Design review of a minibinder against a SnoaL-like protein

The target was a SnoaL-like protein from Pseudomonadota, possibly one domain of a larger protein. Its site was a mostly helical surface, with hydrophobic side chains bordered by charged residues and loops.

Target sequence: MRPLLVATGLALAGSAWAQSGKLPADAVDGFHAALKRKDTGAALSHLDRGLVVFEFGTMDATVEAYALSHLPSDIDMAAVSDWKLQARRLGGSGNERWVLSTYRVTGKLPNGREIDQVTLETAIVRRVGDSFRIVHLHWSSDKSDFQSWAQAQQQRPAP

Starting binder, 75 residues: SLEELYQQFYDLAMERGFDEEEIKRAVRLMQALAELSHFKGNELKAEFRQIIARSYPDFVDVFDEVFGGVDFSLR

A model of the two together, with the target as the first chain:
């Protein structure tokens, strides 16, 4: 008799997050959850191919630019912080929706510095199949020290 | 195919004793990037290497052994 399961890497595709993205806010919440657990591929799976990110005066104009630049530092920020949703508004219609969120972001950096800030998030989401994917993110905050720390942590391997 | 390469990557990383959940995360990263990236062919391969080096640097040697000799322009 053959083994019941061949649980190989092929079972990784299209799995756990697909059901979590059925509503516009689910895509946003799923993205943040993936960042918190350091799952960069799951985070990308909530994004649309046409992604543009505005983040503290910078722009990642394509998904590949975001993936190579700010996504790793957003993982690092999520790992050391707790994002508590304070307020949310939903809008748009049909296949293009918007999710506006206010978070209280708290944490303790490795150097002992405490973070307590308000972060505003604009997310534009587009329906793809049964779920929404994020096509635009814009973040701003009332303080800059967390972002400055994240930028200082950002490194690339030397050639 | 990419599916074969992902399986080879998974198998080699498992043989070297890396954590299975970390391996799955690295495979998911490449799968997601293949779906979303505007790059094709060997540019996509280079992008895979860059993001593995950035996000999962412990897997760079495994990546190079599995993908390094593969010509993505035939994909």
């Amino acid at each position: 008799m053959r083994p019941l399961l061949v649980a190989t890497g092929l079972a990784l595709a299209g799995s756990a997050w697909a059901q979590s993205g059925k509503l516009p806010a689910d895509a946003v919440d799923g993205f943040h959850a993936a960042l918190k657990r350091k799952d960069t591929g799951a985070a990308l799976s909530h994004l649309d191919r046409g992604l543009v990110v505005f983040e503290f005066g910078t722009m990642d104009a394509t998904v590949e630019a975001y993936a190579l630049s700010h996504l790793p530092s957003d993982i690092d920020m999520a790992a050391v912080s707790d994002w508590k949703l304070q307020a949310r508004r939903l809008g748009g219609s049909g296949n293009e929706r918007w999710v506006l969120s206010t978070y209280r972001v708290t944490g303790k950096l490795p150097n002992g510095r405490e973070i307590d800030q308000v972060t505003l998030e604009t997310a534009i989401v587009r329906r793809v199949g049964d779920s929404f994917r994020i096509v635009h993110l814009h973040w701003s905050s009332d303080k800059s020290d967390f972002q400055s720390w994240a930028q200082a942590q950002q490194q690339r391997p030397a050639p | 195919s990419l599916e074969e390469l992902y399986q080879q990557f998974y198998d080699l990383a498992m043989e070297r004793g890396f954590d299975e959940e970390e391996i799955k995360r690295a495979v998911r990263l490449m799968q997601a990037l293949a779906e979303l990236s505007h790059f094709k062919g060997n540019e996509l391969k280079a992008e895979f290497r860059q993001i593995i080096a950035r996000s999962y640097p412990d897997f760079v040697d495994v990546f190079d052994e599995v993908f390094g000799g593969v010509d993505f322009s035939l994909r």

At the start, binder helix 2 lay across target Thr40, Gly41, Leu44 and Val63. The following loop met target Arg49 and Glu64, and helix 3 reached target Ala67, Leu68 and Pro72. Nothing was assayed, and all structures and effects on binding were model predictions. Each mutant carried one or two binder swaps and was compared with its parent, the working design, meaning the best one up to that point.

Mutant 1. When it came to p.Leu36Asp, predicted binding got far worse. Leu36, on binder helix 2, had rested against target Leu44, Arg49 and Val63, and with aspartate the binder could not be placed reliably. A short, charged side chain probably could not replace that hydrophobic contact, even with an arginine nearby.

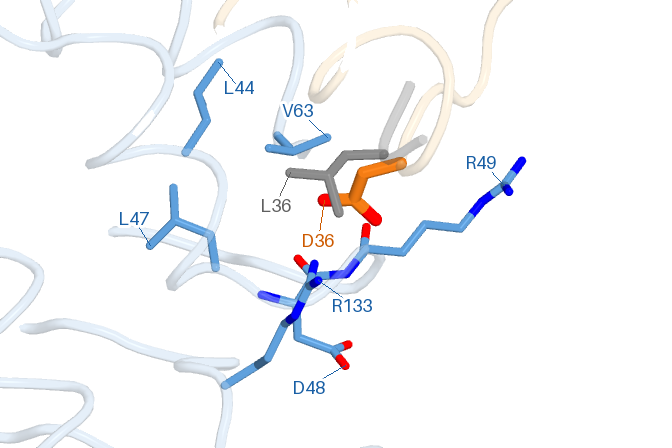
The p.Leu36Asp swap laid onto the earlier pose, with the old side chain gray, the new one orange, and target residues including Leu44, Arg49 and Val63 blue. These views use one predicted model apiece and draw its polar contacts as dashes; the discussion ignores those that don't recur across predictions.

Mutant 2. The swap p.Leu33Arg led to a large loss of predicted affinity. Leu33, also on binder helix 2, had only grazed target Leu44 and Ala67, yet arginine left no dependable pose. The likely cost was a charge placed beside nonpolar surface.

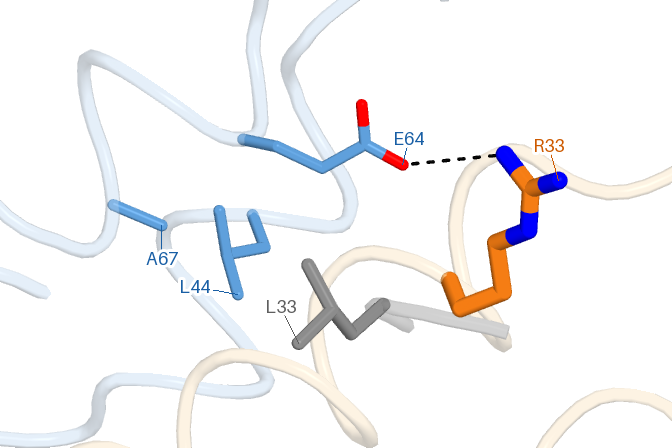
The p.Leu33Arg swap beside target Leu44, Glu64 and Ala67.

Mutant 3. With p.Leu33Ile/p.Leu36Phe, the binder's modelled hold loosened greatly. Both leucines had faced the surface around target Leu44, and their replacements gave no trustworthy complex. Both positions stayed hydrophobic, which suggested a problem of shape, though neither swap could be blamed alone.

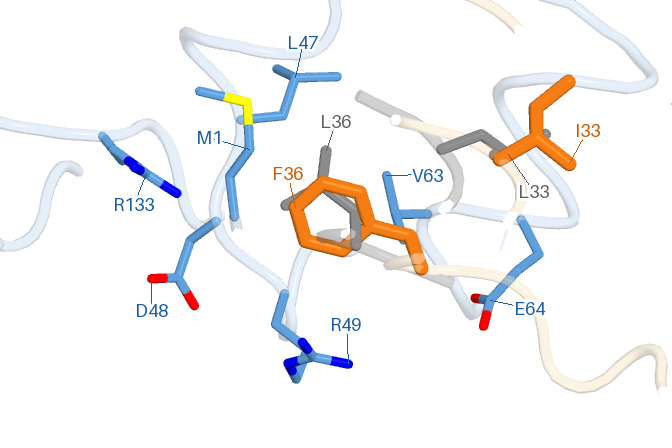
The p.Leu33Ile/p.Leu36Phe swaps with target Leu47, Arg49, Val63 and Glu64.

Mutant 4. Predicted affinity after p.Glu3Asp/p.Ser37Asp stood far below that of the working design. Glu3, on binder helix 1, had made no lasting target contact, whereas Ser37, in the binder loop, had a backbone hydrogen bond to target Arg49. The mutant's placement was uncertain. A new carboxylate near target Glu64 was a plausible cause, but it was not tested separately.

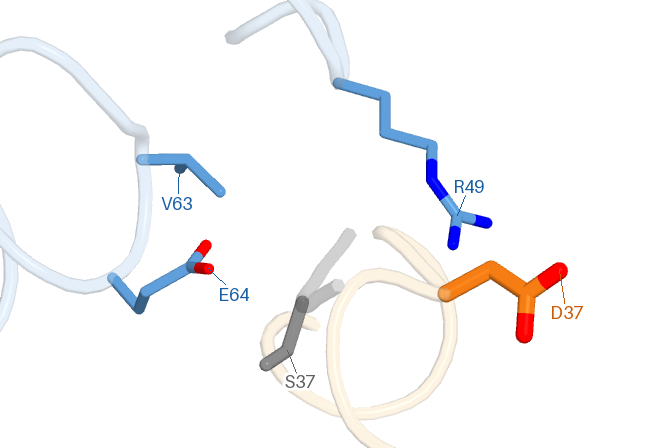
The p.Ser37Asp swap laid onto the earlier pose, near target Arg49, Val63 and Glu64.

Mutant 5. As for p.Lys24Met/p.Leu36Asp, computed binding got much worse. Lys24, on binder helix 2, had merely brushed target Leu12, and the mutant had no reliable pose. Aspartate at binder position 36 had already done comparable harm alone, so little could be learned about the methionine.

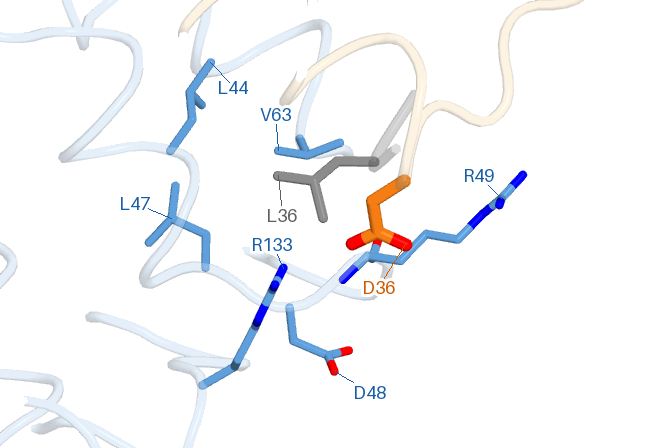
The p.Leu36Asp swap laid onto the earlier pose, among target Leu44, Arg49 and Val63.

Mutant 6. The swap p.Leu36Trp brought a steep loss of predicted affinity. The leucine's fit against target Leu44, Arg49 and Val63 gave way to an unresolved binding mode. The indole was presumably too bulky for that space.

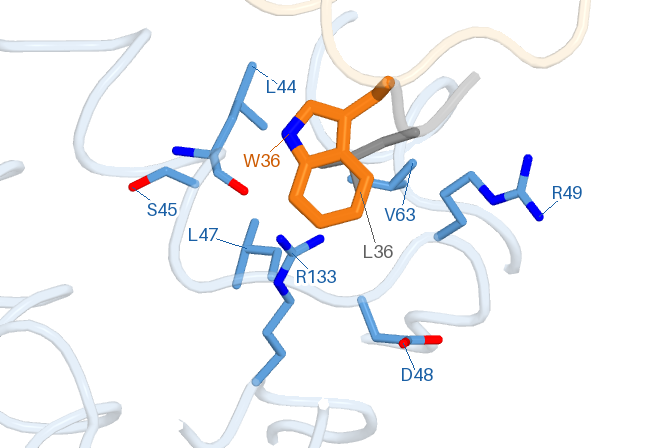
The p.Leu36Trp swap with target Leu44, Leu47, Arg49 and Val63.

Mutant 7. With p.Leu29Arg/p.Gln50Met, the expected hold loosened sharply. Binder Leu29 had sat against target Thr40 and Gly41, while Gln50, on binder helix 3, had scarcely reached target Leu68. No convincing arrangement emerged. A long, charged side chain may have fitted poorly so close to the target helix, although the methionine could also have contributed.

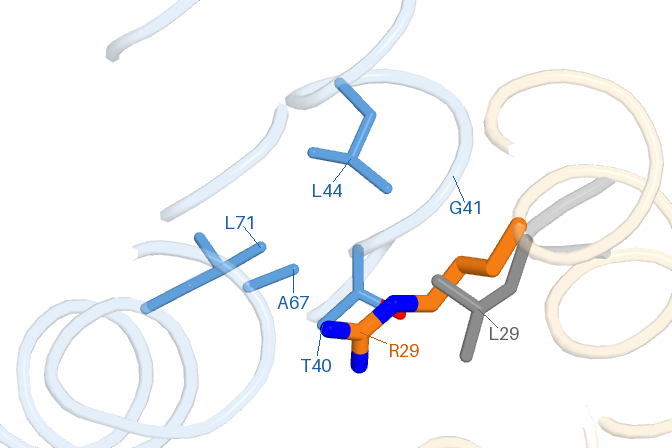
The p.Leu29Arg swap laid onto the earlier pose, facing target Thr40, Gly41 and Leu44.

Mutant 8. Computed affinity after p.Arg25Asp/p.Leu29Met stood below that of the working design. Arg25, on binder helix 2, had hydrogen-bonded to the backbone of target Arg37 and leaned on target Asp39. Aspartate lost both contacts and set a negative charge near Asp39, probably a repulsive pairing. The accompanying methionine kept contact with target Thr40 but not Gly41.

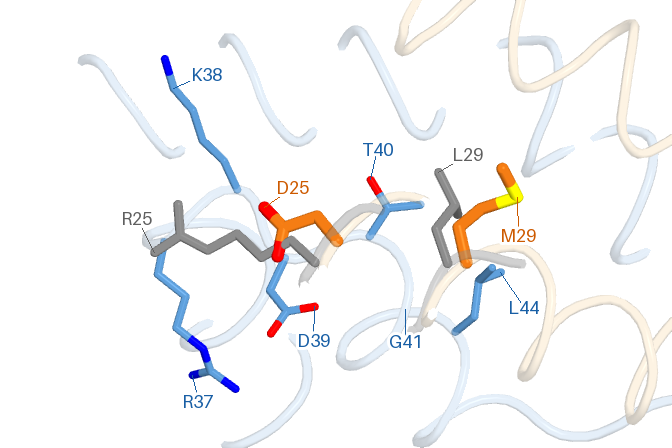
The p.Arg25Asp/p.Leu29Met swaps near target Arg37, Asp39, Thr40 and Gly41.

Mutant 9. In the case of p.His38Glu/p.Phe39Trp, predicted binding got worse. His38, in the binder loop, had touched target Arg49 and Glu64 and hydrogen-bonded to the latter. Glutamate made only a backbone hydrogen bond to Glu64, while tryptophan lay against that residue as phenylalanine had. Binder Tyr56 also lost its hydrogen bond to target Thr40. Putting one acid beside another may have been part of the cost.

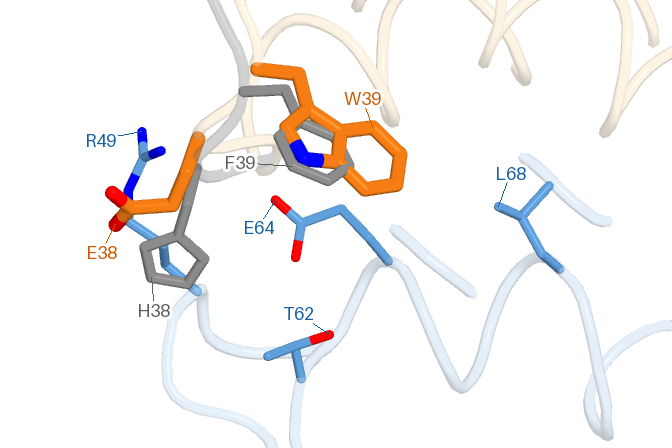
The p.His38Glu/p.Phe39Trp swaps around target Arg49, Glu64 and Leu68.

Mutant 10. The pair p.Arg28Gly/p.Leu29Ala gave a large gain in predicted affinity and became the working design. On binder helix 2, glycine gave up a salt bridge to target Asp39 and only skimmed target Gly41, while alanine retained contact with target Thr40. Binder Ile51 and Tyr56 now settled against Thr40 too, with Ile51 leaving target Ala67, and binder Arg25 came near the like charge of target Arg37. Smaller side chains may have let the binder seat more closely, but the two swaps were not separated.

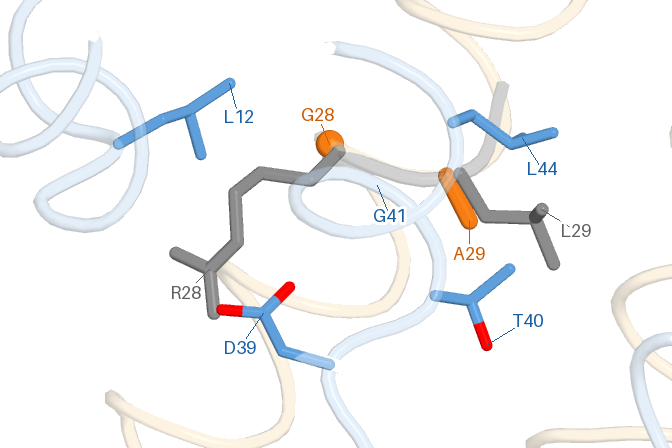
The p.Arg28Gly/p.Leu29Ala swaps opposite target Asp39, Thr40 and Gly41.

Mutant 11. With p.His38Phe, the modelled hold loosened greatly. Phenylalanine kept the backbone hydrogen bond to target Glu64 and touched target Arg49, but lost histidine's side-chain hydrogen bond and packing with Glu64. Binder Ser37 gained contact with Glu64, and binder Ile51 left target Leu68. The result suggested that this acid needed a hydrogen-bond donor, which a phenyl ring could not supply.

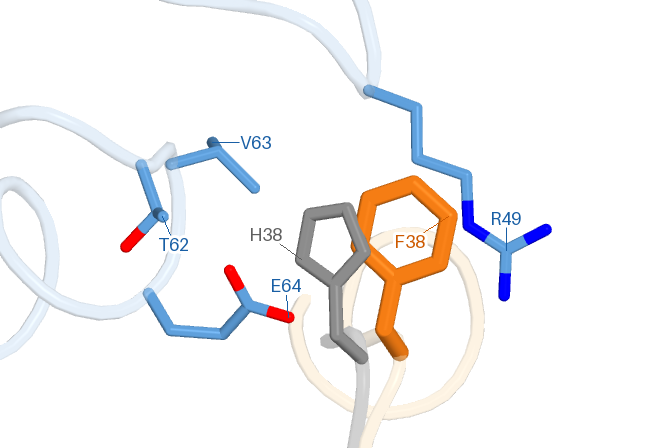
The p.His38Phe swap beside target Arg49 and Glu64.

Mutant 12. Predicted affinity after p.Arg25Lys stood above that of the working design, and the swap was kept. Lysine preserved the hydrogen bond to the backbone of target Arg37 and the packing against target Asp39. It lacked arginine's salt bridge to Asp39, but also its close approach to the positive charge of Arg37. Relief of that repulsion may have outweighed the lost bridge.

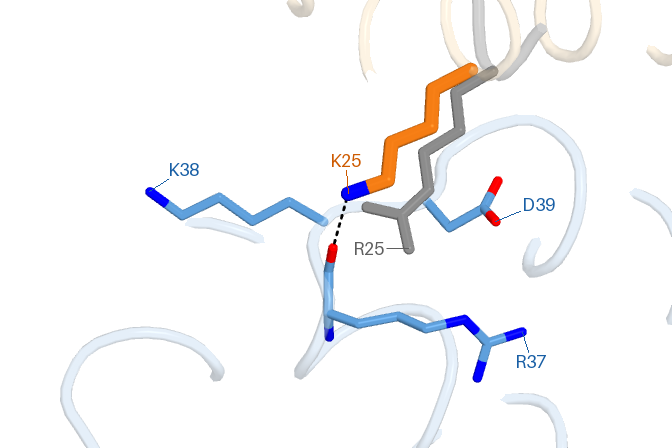
The p.Arg25Lys swap with target Arg37, Lys38 and Asp39.

Mutant 13. When it came to p.Leu36Met, expected binding got far worse. Methionine still met target Leu44 and Val63 and kept a backbone hydrogen bond to target Arg49, but its packing moved from Arg49 to target Leu47. So modest a shift did not explain the size of the loss.

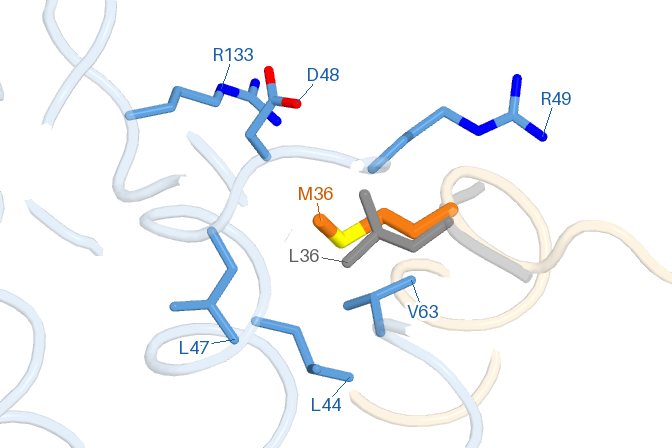
The p.Leu36Met swap among target Leu44, Leu47, Arg49 and Val63.

Mutant 14. The pair p.Asp11Glu/p.Val27Met left predicted affinity about level and was not carried forward. Asp11, on binder helix 1, had just brushed target Arg2, and neither binder Val27 nor the two replacements engaged the target consistently. A new contact between binder Arg54 and target Ala158 brought no evident benefit.

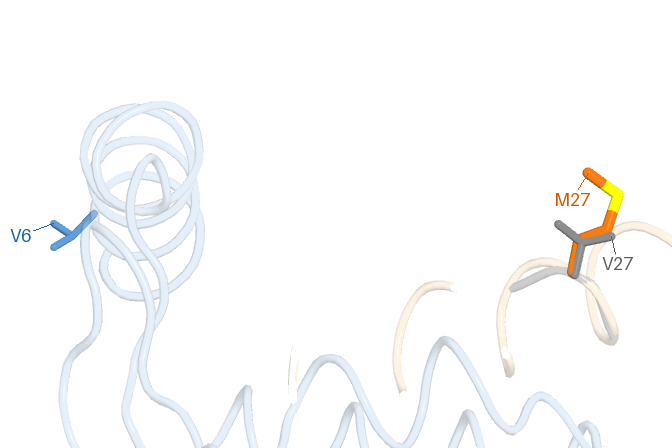
The p.Val27Met swap with target Val6.

Mutant 15. With p.Leu33Phe/p.Glu47Ala, the computed hold tightened, and both swaps entered the working design. Where leucine had made glancing contacts, phenylalanine pressed against target Glu64, Ala67 and Leu68. Alanine, on binder helix 3, still touched Leu68 and removed a negative charge from beside Glu64. Binder Ser37 gained a hydrogen bond and packing with Glu64, and binder Leu36 reached target Leu47. In exchange, binder His38 and Ile51 lost packing against target Glu64 and Thr40, respectively, and binder Arg54 lost its bond to the target Leu68 backbone. Better filling, less repulsion or both could have accounted for the gain.

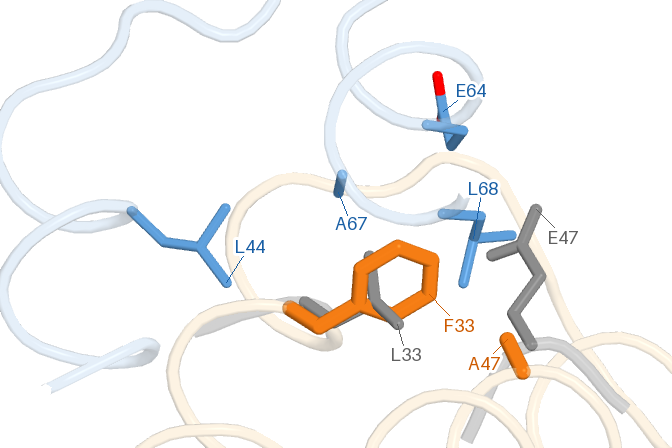
The p.Leu33Phe/p.Glu47Ala swaps with target Leu44, Glu64, Ala67 and Leu68.

Mutant 16. Modelled affinity after p.Phe33Ile/p.Gln50Trp stood far below that of the working design. Isoleucine lost the ring's packing and hardly reached target Leu44 and Ala67. Tryptophan stayed against target Leu68 but lacked glutamine's hydrogen bond to its backbone, and binder Ser37 lost its bond to target Glu64. New contacts from binder Glu35 to target Arg49 and binder Phe39 to target Leu68 apparently did not compensate. Either swap could have been responsible.

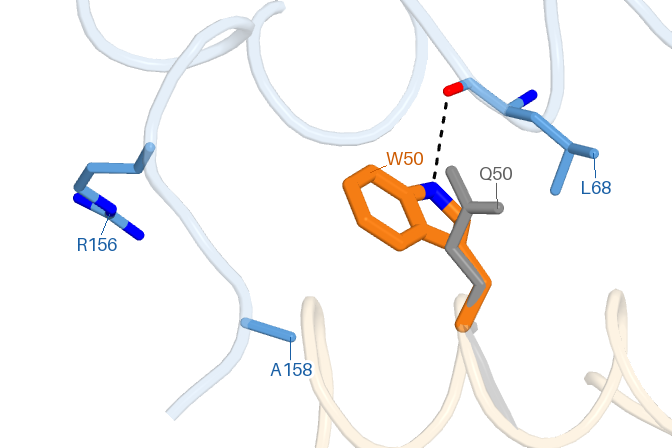
The p.Gln50Trp swap, with the old binder laid onto the new pose, near target Leu68, Arg156 and Ala158.

The best design overall carried p.Arg25Lys/p.Arg28Gly/p.Leu29Ala/p.Leu33Phe/p.Glu47Ala. It had a confidently modelled interface and far better predicted binding than the start.

Final binder: SLEELYQQFYDLAMERGFDEEEIKKAVGAMQAFAELSHFKGNELKAAFRQIIARSYPDFVDVFDEVFGGVDFSLR

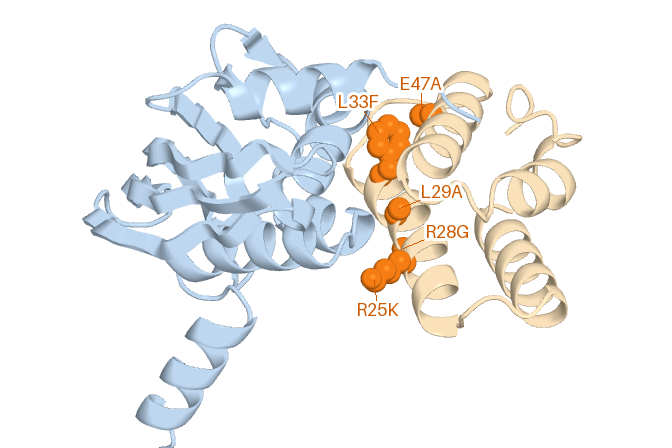
The whole final complex, with the target pale blue, the binder pale orange and side chains that differ from the start as orange spheres.

The predictions favored a binder with leucine at position 36, seated against target Leu44, Leu47, Arg49 and Val63. They preferred lysine at binder position 25, small residues at 28 and 29 opposite target Thr40 and Gly41, and phenylalanine at 33 with alanine at 47, the last four supported only as pairs. Binder Ser37 and His38 supplied hydrogen bonds to target Glu64, as binder Gln50 did to the target Leu68 backbone. Binder Arg54 paired with target Asp76 and binder Tyr56 with target Thr40, though neither was varied. On the binder, the predictions argued against aspartate, tryptophan or even methionine at 36, arginine at 33 and phenylalanine at 38. Less directly, they also disfavored arginine at 29 and acidic side chains facing target Asp39 or Glu64.